# Fitting a nanobody to a DUF6916 protein

An exposed stretch of beta sheet poses an awkward chemical problem. On this DUF6916 domain-containing protein from Flavisolibacter, valines and aromatic rings lie beside glutamates, so a binder must cover greasy surface without stranding charged groups away from water.

The candidates below were nanobody variants, each made by mutating the current lead. All structures and binding outcomes here were predicted by computer, and none was measured.

Target sequence: MEVALQLLTASDFQSQVSKDFSIHFPNEVATAQLVKVVEMPPYANVERKPFSILLQTTQKDHYYQQAIYTIEQPALGSMQIFLVPVECNEAGMQYEAVFS

Starting nanobody: QVQLVESGGGVVQPGRSLRLSCAASGSISSINLMGWYRQAPGKQRELVASIFSRSGFKNYADSVKGRFTISRDNSKNTMYLQMNSLKPEDTAVYYCYAQLRPSPLLRSEEAYEYWGQGTQVTVSS

Predicted starting complex, target first:
């Protein structure tokens, strides 16, 4: 089920912290854990506060460049999210998405 | 608002070395990742090497591992690609690339990335 991204809020994702997401990359479907949700100051009279999510994968020898990927999560459904590779730590590559 | 200027390309014989430079200027504090891509005639643009700003994590295409080295001089905001043991297959236009950290103030995927104009590397007799 495809979900309209403009309807999702930080609270929708916050209930899924530490839960697994499936990310459909060109050559693999990777499991990523949602590690945090960060709310940002709103613009005046905004409809939705901006926020970001940080997804942790176990990819260590490669990463995928920024693009829109299909992401699935049982509670949230199927989403088309622009992900950006932002860092590699001891567990693997991290990807960030910003909702504004 | 980020400008990337490449230099160091040229014509060299097989087995020789070149060093590419990419100077970054403008609003560079948001740069999260820098790297080099290349495109040979009739081929897709491919990643050659990249380096993440915070961790210094480096990634290389298999075809260049052990021969090319990416580095960054933070005092000069300049990234380098040392290309050793050059082969004819390395002939391509090399592009400097920078990716910004995501922000709600950036409105499209094009606003997250910047490209240099490219510098030609030709490896032939």
């Amino acid at each position: 089920m495809e979900v309209a991204l403009q309807l999702l809020t930080a609270s929708d994702f916050q209930s899924q912290v530490s839960k697994d997401f499936s990310i459909h990359f060109p050559n693999e479907v990777a499991t990523a854990q949602l590690v945090k949700v960060v709310e940002m100051p709103p613009y005046a009279n905004v409809e939705r506060k901006p926020f970001s999510i940080l997804l942790q994968t176990t990819q260590k020898d490669h990463y995928y460049q920024q693009a829109i990927y299909t992401i699935e999560q049982p509670a949230l459904g199927s989403m088309q999210i622009f992900l950006v590779p932002v860092e590699c730590n001891e567990a693997g590559m991290q990807y960030e998405a910003v909702f504004s | 608002q980020v400008q990337l200027v490449e230099s160091g390309g040229g014509v060299v014989q097989p087995g020789r070395s070149l060093r590419l430079s990419c100077a970054a200027s403008g609003s560079i504090s948001s740069i999260n990742l820098m790297g080099w891509y290349r495109q040979a005639p009739g081929k897709q643009r491919e990643l050659v090497a990249s380096i993440f700003s915070r961790s210094g994590f480096k990634n290389y295409a298999d075809s260049v591992k052990g021969r090319f080295t990416i580095s960054r001089d933070n005092s000069k905001n300049t990234m380098y690609l040392q290309m050793n043991s050059l082969k004819p297959e390395d002939t391509a236009v090399y592009y400097c690339y920078a990716q910004l950290r995501p922000s709600p103030l950036l409105r499209s995927e094009e606003a997250y990335e910047y490209w240099g104009q490219g510098t030609q590397v030709t490896v032939s007799s």

Residues are numbered sequentially along each chain, not by an antibody scheme.

## Candidate 1

In the nanobody's CDR2 loop, phenylalanine 52 went to tyrosine and serine 55 to aspartate; in CDR3, leucine 100 went to lysine. Phe52 had rested against the target's Tyr63, Pro85, Val86, Glu87 and Met93. Ser55 had hydrogen-bonded to that glutamate, and Leu100 had grazed target Val84.

The candidate ranked far worse, with no reliable binding pose. Repulsion between the aspartate and target Glu87 was one plausible cause.

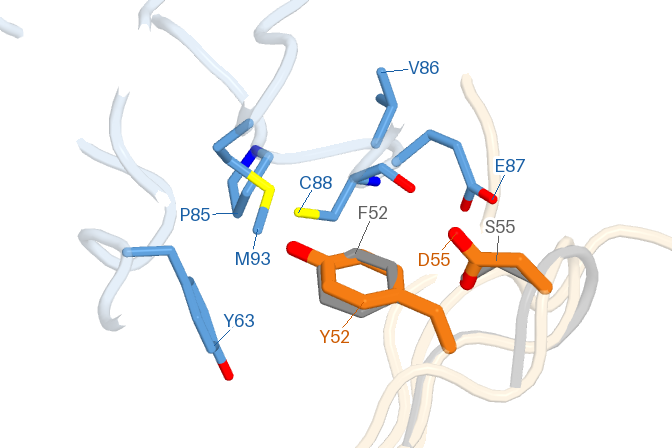
Tyr52 and Asp55 overlaid on the earlier pose near target Tyr63 and Glu87, with old side chains gray, new ones orange and target residues blue. Here and below, any dashes link polar atoms that lie close in one sampled model; only those that persist from model to model count as bonds in the text.

## Candidate 2

Phenylalanine 57, which had covered target Cys88 and Met93, changed to aspartate. Proline 102, which had sat on target Val84, Val86 and Glu96, changed to valine.

The modelled interaction got much weaker, and the pose became uncertain. Placing a charge on nonpolar surface or loosening CDR3 could each have been responsible.

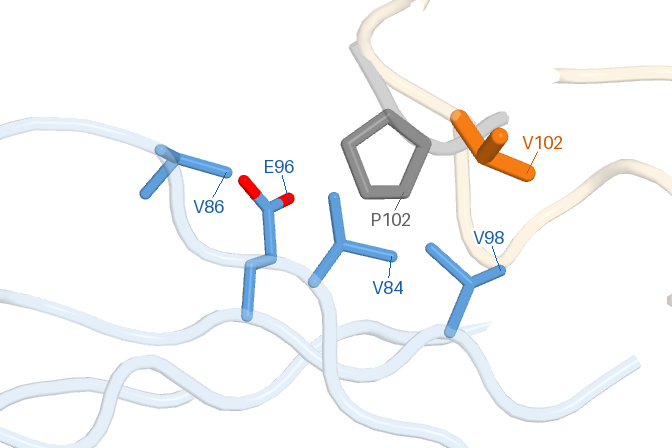
Val102 overlaid on the earlier pose, beside target Val84, Val86 and Glu96.

## Candidate 3

This candidate took phenylalanine 52 to leucine, serine 55 to alanine and asparagine 59 to glutamine. Phe52 and Asn59 had both touched target Tyr63, while Ser55 had bonded to target Glu87.

It underperformed badly in silico and could not be placed with confidence. Losing both an aromatic ring and a hydroxyl probably left CDR2 with too little grip.

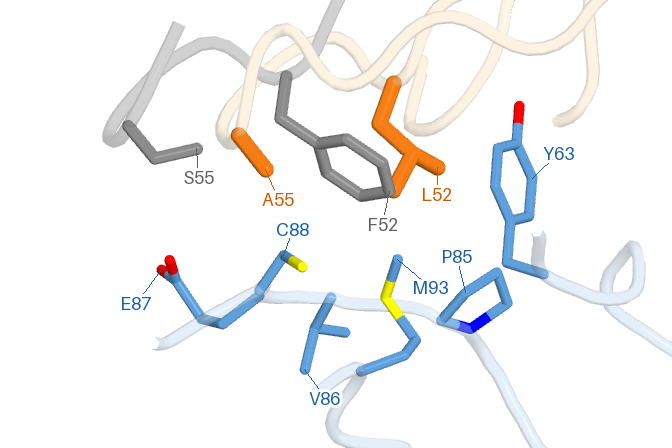
Leu52 and Ala55 near target Tyr63, Glu87 and Met93.

## Candidate 4

Serine 50 changed to tyrosine and asparagine 59 to leucine. Both had met target Tyr63, the serine through a hydrogen bond.

The pair ranked worse. Both replacements touched that tyrosine and the hydrogen bond persisted, but the binder's Leu33 and Phe52 lost contact with it, and Phe52 also left target Pro85. The added bulk may have displaced useful neighbours.

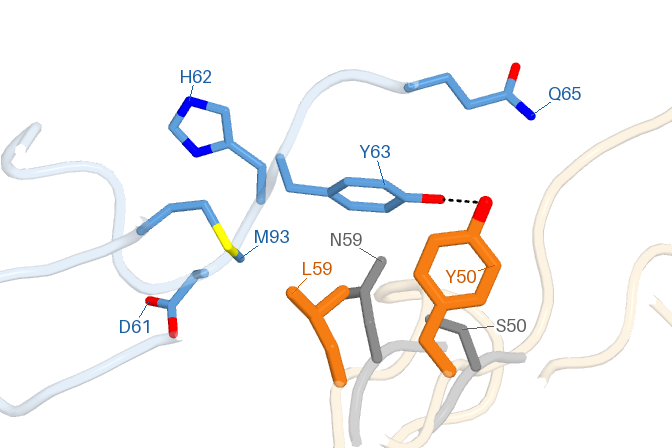
Tyr50 and Leu59 around target His62 and Tyr63.

## Candidate 5

Arginine 54, which had only brushed target Glu87, went to lysine. Proline 102, seated on target Val84, Val86 and Glu96, went to isoleucine.

A far weaker modelled interaction followed, without a dependable pose. Since lysine preserved the charge, suspicion fell on losing proline's compact, backbone-restraining ring.

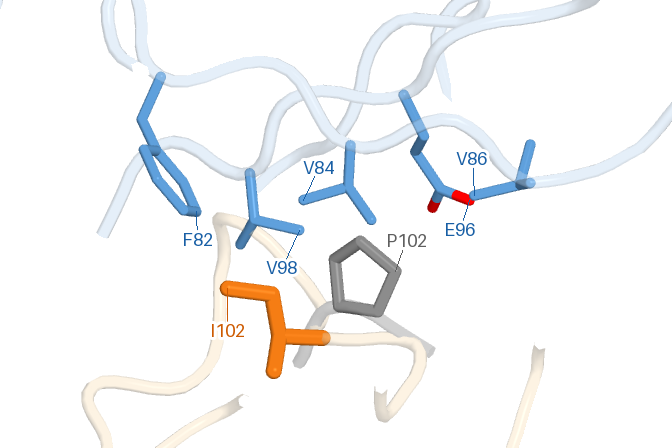
Ile102 overlaid on the earlier pose, near target Val84, Val86 and Val98.

## Candidate 6

The mutations were phenylalanine 57 to tryptophan and glutamate 109 to proline. The former residue had lain over target Cys88 and Met93, the latter against target Phe82.

This candidate ranked better and became the current lead. Trp57 kept the old contacts and reached target Tyr63, while Pro109 stayed on target Phe82 and made a backbone hydrogen bond to target Gln66. Better nonpolar coverage may have outweighed losses elsewhere, including the salt bridge from binder Arg101 to target Glu96, though neither mutation was tested alone.

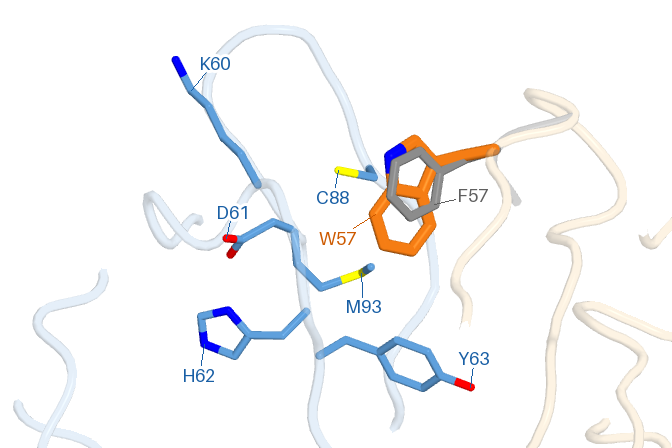
Trp57 among target Tyr63, Cys88 and Met93.

## Candidate 7

Phenylalanine 52, which had spanned target Tyr63 and the strand around Val86, changed to isoleucine. Leucine 100, at the fringe of target Val84, changed to tryptophan.

The result ranked far below the current lead, with its pose unresolved. A branched side chain may have been a poor substitute for a flat ring, or tryptophan may have disturbed CDR3.

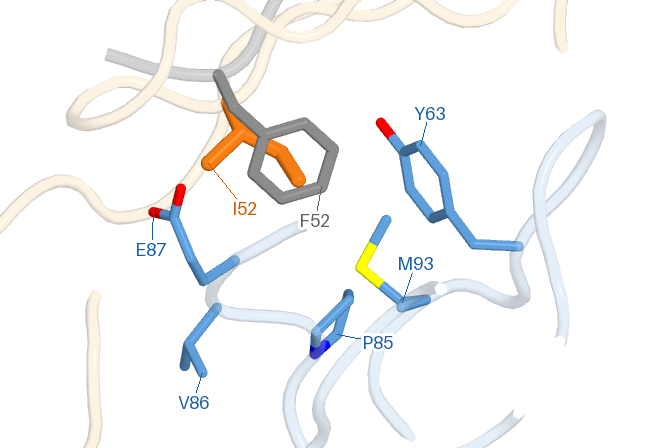
Ile52 facing target Tyr63, Pro85 and Met93.

## Candidate 8

Asparagine 32 went to arginine, arginine 54 to leucine and leucine 105 to aspartate. Asn32, in CDR1, had touched target Val86 and hydrogen-bonded to the backbone of target Pro85. Arg54 had skimmed target Glu87, and Leu105 had met target Tyr43 in the starting design.

The modelled interaction weakened sharply, leaving no trustworthy pose. Crowding at position 32 or an acid in place of a greasy contact might have explained it.

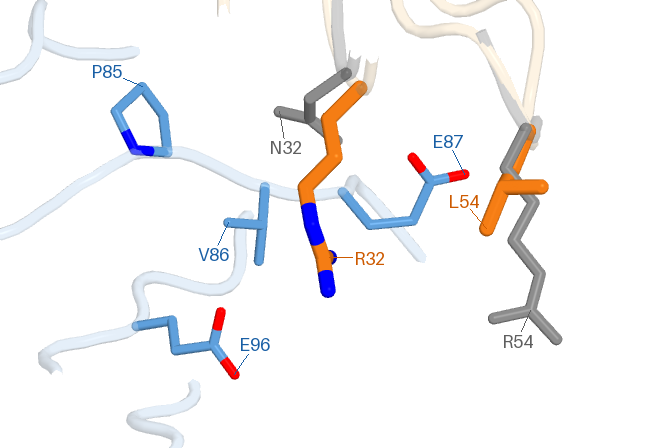
Arg32 and Leu54 near target Pro85, Val86 and Glu87.

## Candidate 9

Asparagine 32 and tyrosine 112 both changed to alanine. The asparagine had engaged target Pro85 and Val86, and the tyrosine target Gln66, Phe82 and Val84.

The candidate outperformed the current lead in silico and replaced it. Ala32 kept only the valine contact, and Ala112 had no stable partner. However, binder Ser55 gained hydrogen bonds to target Glu87 and the Cys88 backbone, and binder Arg101 recovered its salt bridge. Trimming may have let the loops settle more favorably.

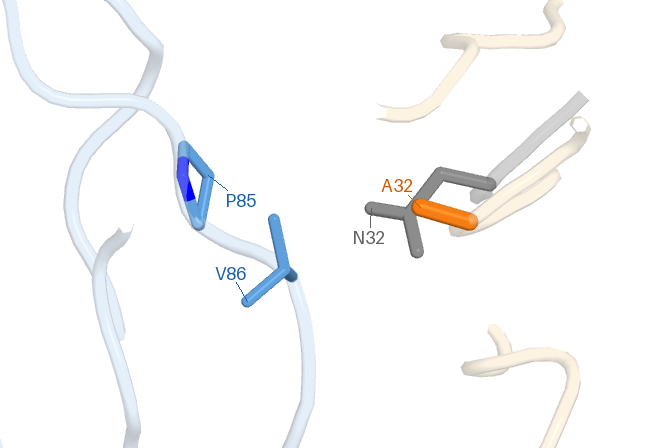
Ala32 beside target Pro85 and Val86.

## Candidate 10

Phenylalanine 52, nestled between target Tyr63 and the Val86 strand, went to tyrosine. Glutamine 99, hydrogen-bonded to the target's Pro85 backbone, went to serine.

It ranked far worse, and no convincing pose emerged. The ring's niche may have lacked room for a hydroxyl, although shortening residue 99 could also have mattered.

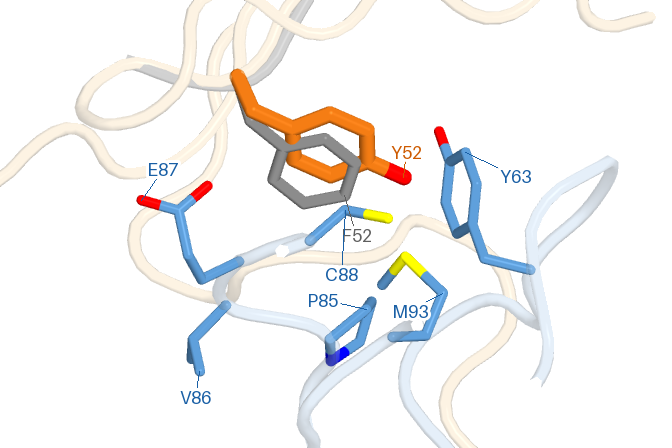
Tyr52 overlaid on the earlier pose, among target Tyr63, Pro85 and Met93.

## Candidate 11

Leucine 105 changed to tyrosine, alanine 112 to tyrosine and glutamate 113 to glutamine. Leu105 had touched target Met40, Ala112 had made no lasting contact, and Glu113 had hydrogen-bonded to target Gln66.

The modelled interaction got weaker. Tyr105 reached the target's Tyr43 and Pro41 backbone, and Tyr112 met target Phe82. But Gln113 lost the hydrogen bond, and binder Leu106 lost one to target Ser100, suggesting a costly shift in CDR3.

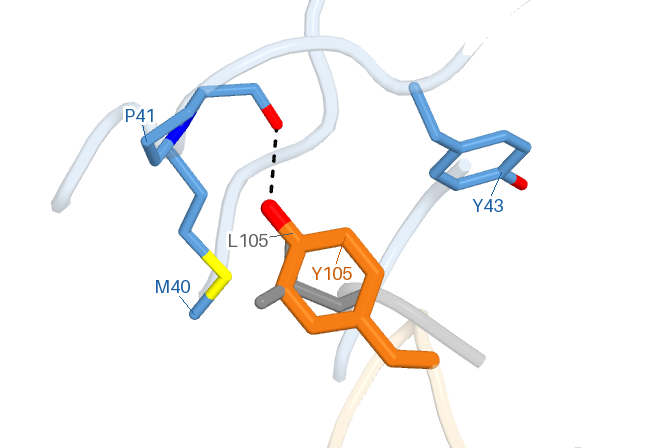
Tyr105 near target Met40, Pro41 and Tyr43.

## Candidate 12

Arginine 54, in marginal contact with target Glu87, went to lysine, and leucine 105, on target Met40, went to tyrosine.

The ranking barely moved, so the current lead stayed. Lys54 settled against the glutamate, and Tyr105 covered target Met40 and Tyr43. Lost packing at binder Ser50 and Glu113 may have offset these gains.

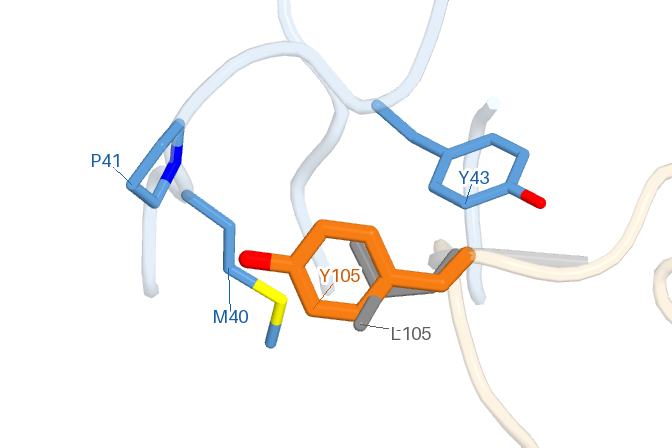
Tyr105 alongside target Met40, Pro41 and Tyr43.

## Candidate 13

Here glutamine 99 changed to leucine, serine 108 to aspartate and alanine 112 to tyrosine. Gln99 had bonded to the target's Pro85 backbone, Ser108 had grazed target Val98, and Ala112 had lacked a partner.

In silico, it roughly tied the current lead and was not kept. Leu99 lay against target Gln66, Val84 and Pro85, and Tyr112 against target Phe82 and Val84, while Asp108 found no steady contact. Its extra charge near an acidic target may have cancelled the added packing.

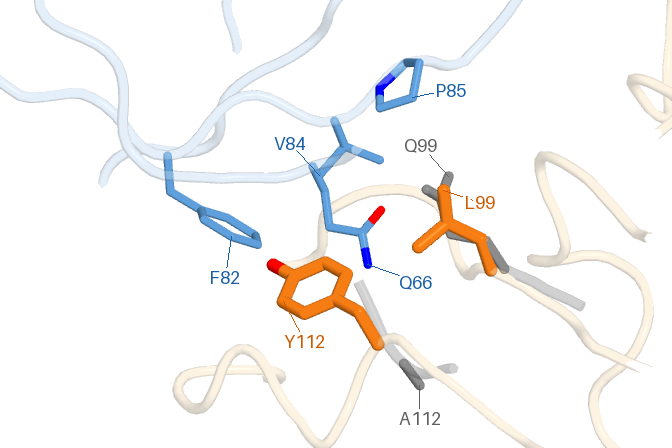
Leu99 and Tyr112 over target Gln66, Phe82, Val84 and Pro85.

## Candidate 14

Leucine 105, beside target Met40, went to tyrosine. Alanine 111, which had touched target Val84 and bonded through its backbone to target Gln66, went to glycine.

The modelled interaction was essentially unchanged, as was the current lead. Tyr105 contacted the target's Met40, Tyr43 and Pro50 and bonded to its Pro41 backbone. Gly111 kept its hydrogen bond but lost the valine, perhaps an even trade.

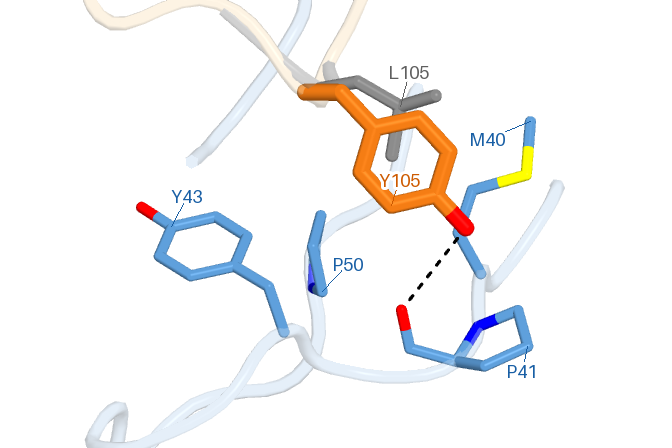
Tyr105 with target Met40, Pro41, Tyr43 and Pro50.

## Candidate 15

Leucine 105 changed to tyrosine and glutamate 113 to glutamine. Their target partners had been Met40 and Gln66, respectively.

This pair ranked about level and was set aside. Tyr105 made the same contacts as in candidate 14, while Gln113 scarcely reached its partner. Candidate 11 differed only by also carrying Tyr112, so that ring appeared to be a liability in this setting.

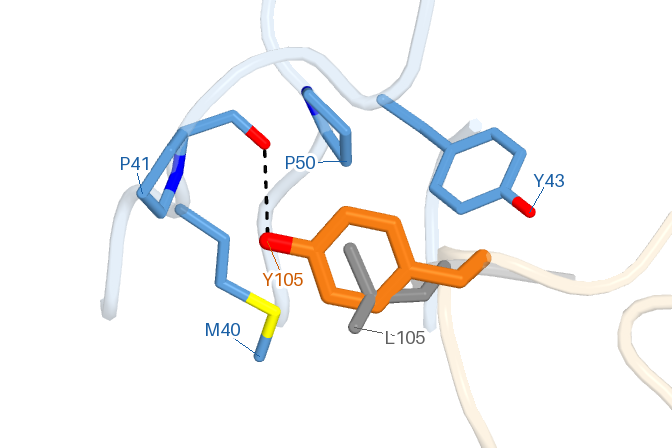
Tyr105 beside target Met40, Tyr43 and Pro50.

## Candidate 16

Serine 50 went to methionine and phenylalanine 52 to histidine. Both had held target Tyr63, with Phe52 extending onto the Val86 strand.

The candidate underperformed severely in silico, with no credible pose. Methionine removed a hydrogen-bonding hydroxyl and histidine offered a smaller, more polar ring; either could have unsettled CDR2.

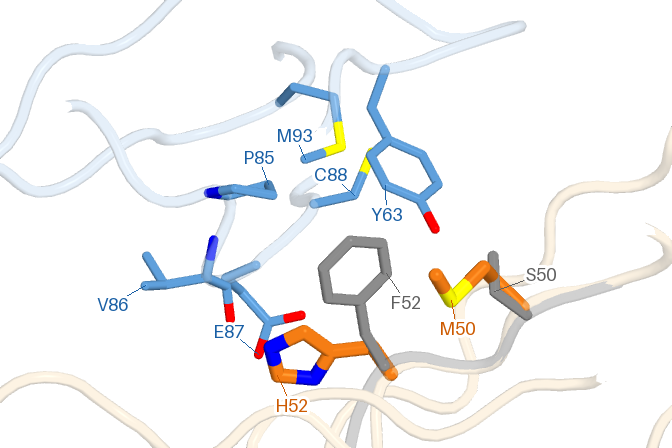
His52 and Met50 overlaid on the earlier pose, near target Tyr63, Pro85 and Met93.

## Candidate 17

Arginine 54 changed to lysine, glutamine 99 to leucine and alanine 112 to tyrosine. Arg54 had brushed target Glu87, Gln99 had bonded to the target's Pro85 backbone, and Ala112 had been unengaged.

The modelled interaction got stronger, making this the current lead. Lys54 leaned on the glutamate, Leu99 and Tyr112 together covered target Gln66, Phe82, Val84 and Pro85, and binder Tyr97 hydrogen-bonded to target Gln66. Each mutation had appeared in a neutral candidate, so the benefit seemed to depend on combining them, or on omitting Asp108 or Tyr105.

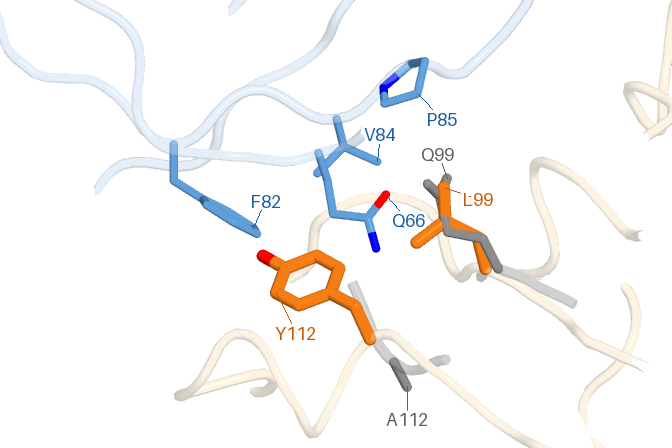
Leu99 and Tyr112 against target Gln66, Phe82, Val84 and Pro85.

## Candidate 18

Alanine 32, resting on target Val86, went to asparagine. Leucine 105, by then without a stable contact, went to tyrosine.

The candidate ranked far worse. Asn32 regained its bond to the target's Pro85 backbone and Tyr105 met target Tyr43, but binder Arg101 lost its salt bridge and binder Ser55 its bond to target Cys88. Because earlier candidates had tolerated Tyr105, asparagine was the likelier cause.

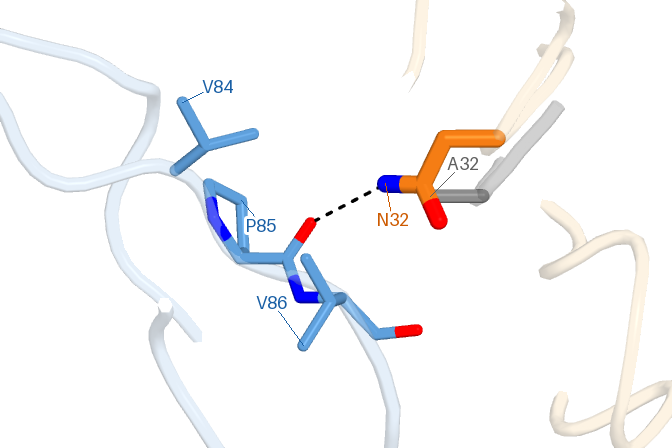
Asn32 near target Val84, Pro85 and Val86.

## What this target wants

Candidate 17 was the best overall and ranked far better than the start. It carried Ala32, Lys54, Trp57, Leu99 and Pro109, with Tyr112 restored.

Final nanobody: QVQLVESGGGVVQPGRSLRLSCAASGSISSIALMGWYRQAPGKQRELVASIFSKSGWKNYADSVKGRFTISRDNSKNTMYLQMNSLKPEDTAVYYCYALLRPSPLLRSPEAYEYWGQGTQVTVSS

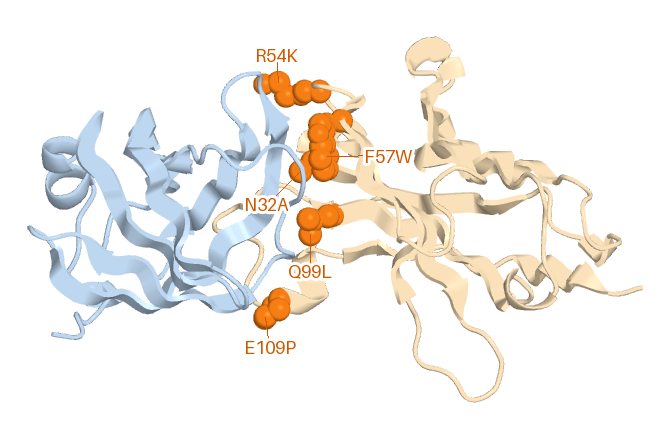
The final complex, with the target pale blue, the binder pale orange and side chains that differ from the start as orange spheres.

In CDR2, the predictions favored aromatic rings, Phe52 and Trp57, over the target's Tyr63, Cys88 and Met93. Beside them, the small hydroxyl side chains of Ser50 and Ser55 bonded to target Tyr63 and Glu87, and Lys54 lay against that acid. In CDR1, a small residue at position 32 appeared preferable.

In CDR3, they favored nonpolar cover: Leu99, Pro109 and Tyr112 across the target's Phe82 to Pro85 stretch, and Pro102 and Pro104 around its Val98. Polar partners completed the fit, with Arg101 meeting target Glu96, and Tyr97 and Glu113 meeting target Gln66.

The predictions argued against replacing binder Phe52 or Pro102, enlarging positions 32 or 50, and putting acids at 55 or 57, although all of these changes came with other mutations. Extra contacts alone were no guarantee: tyrosine at binder position 105 repeatedly added them, yet no candidate carrying it ranked better.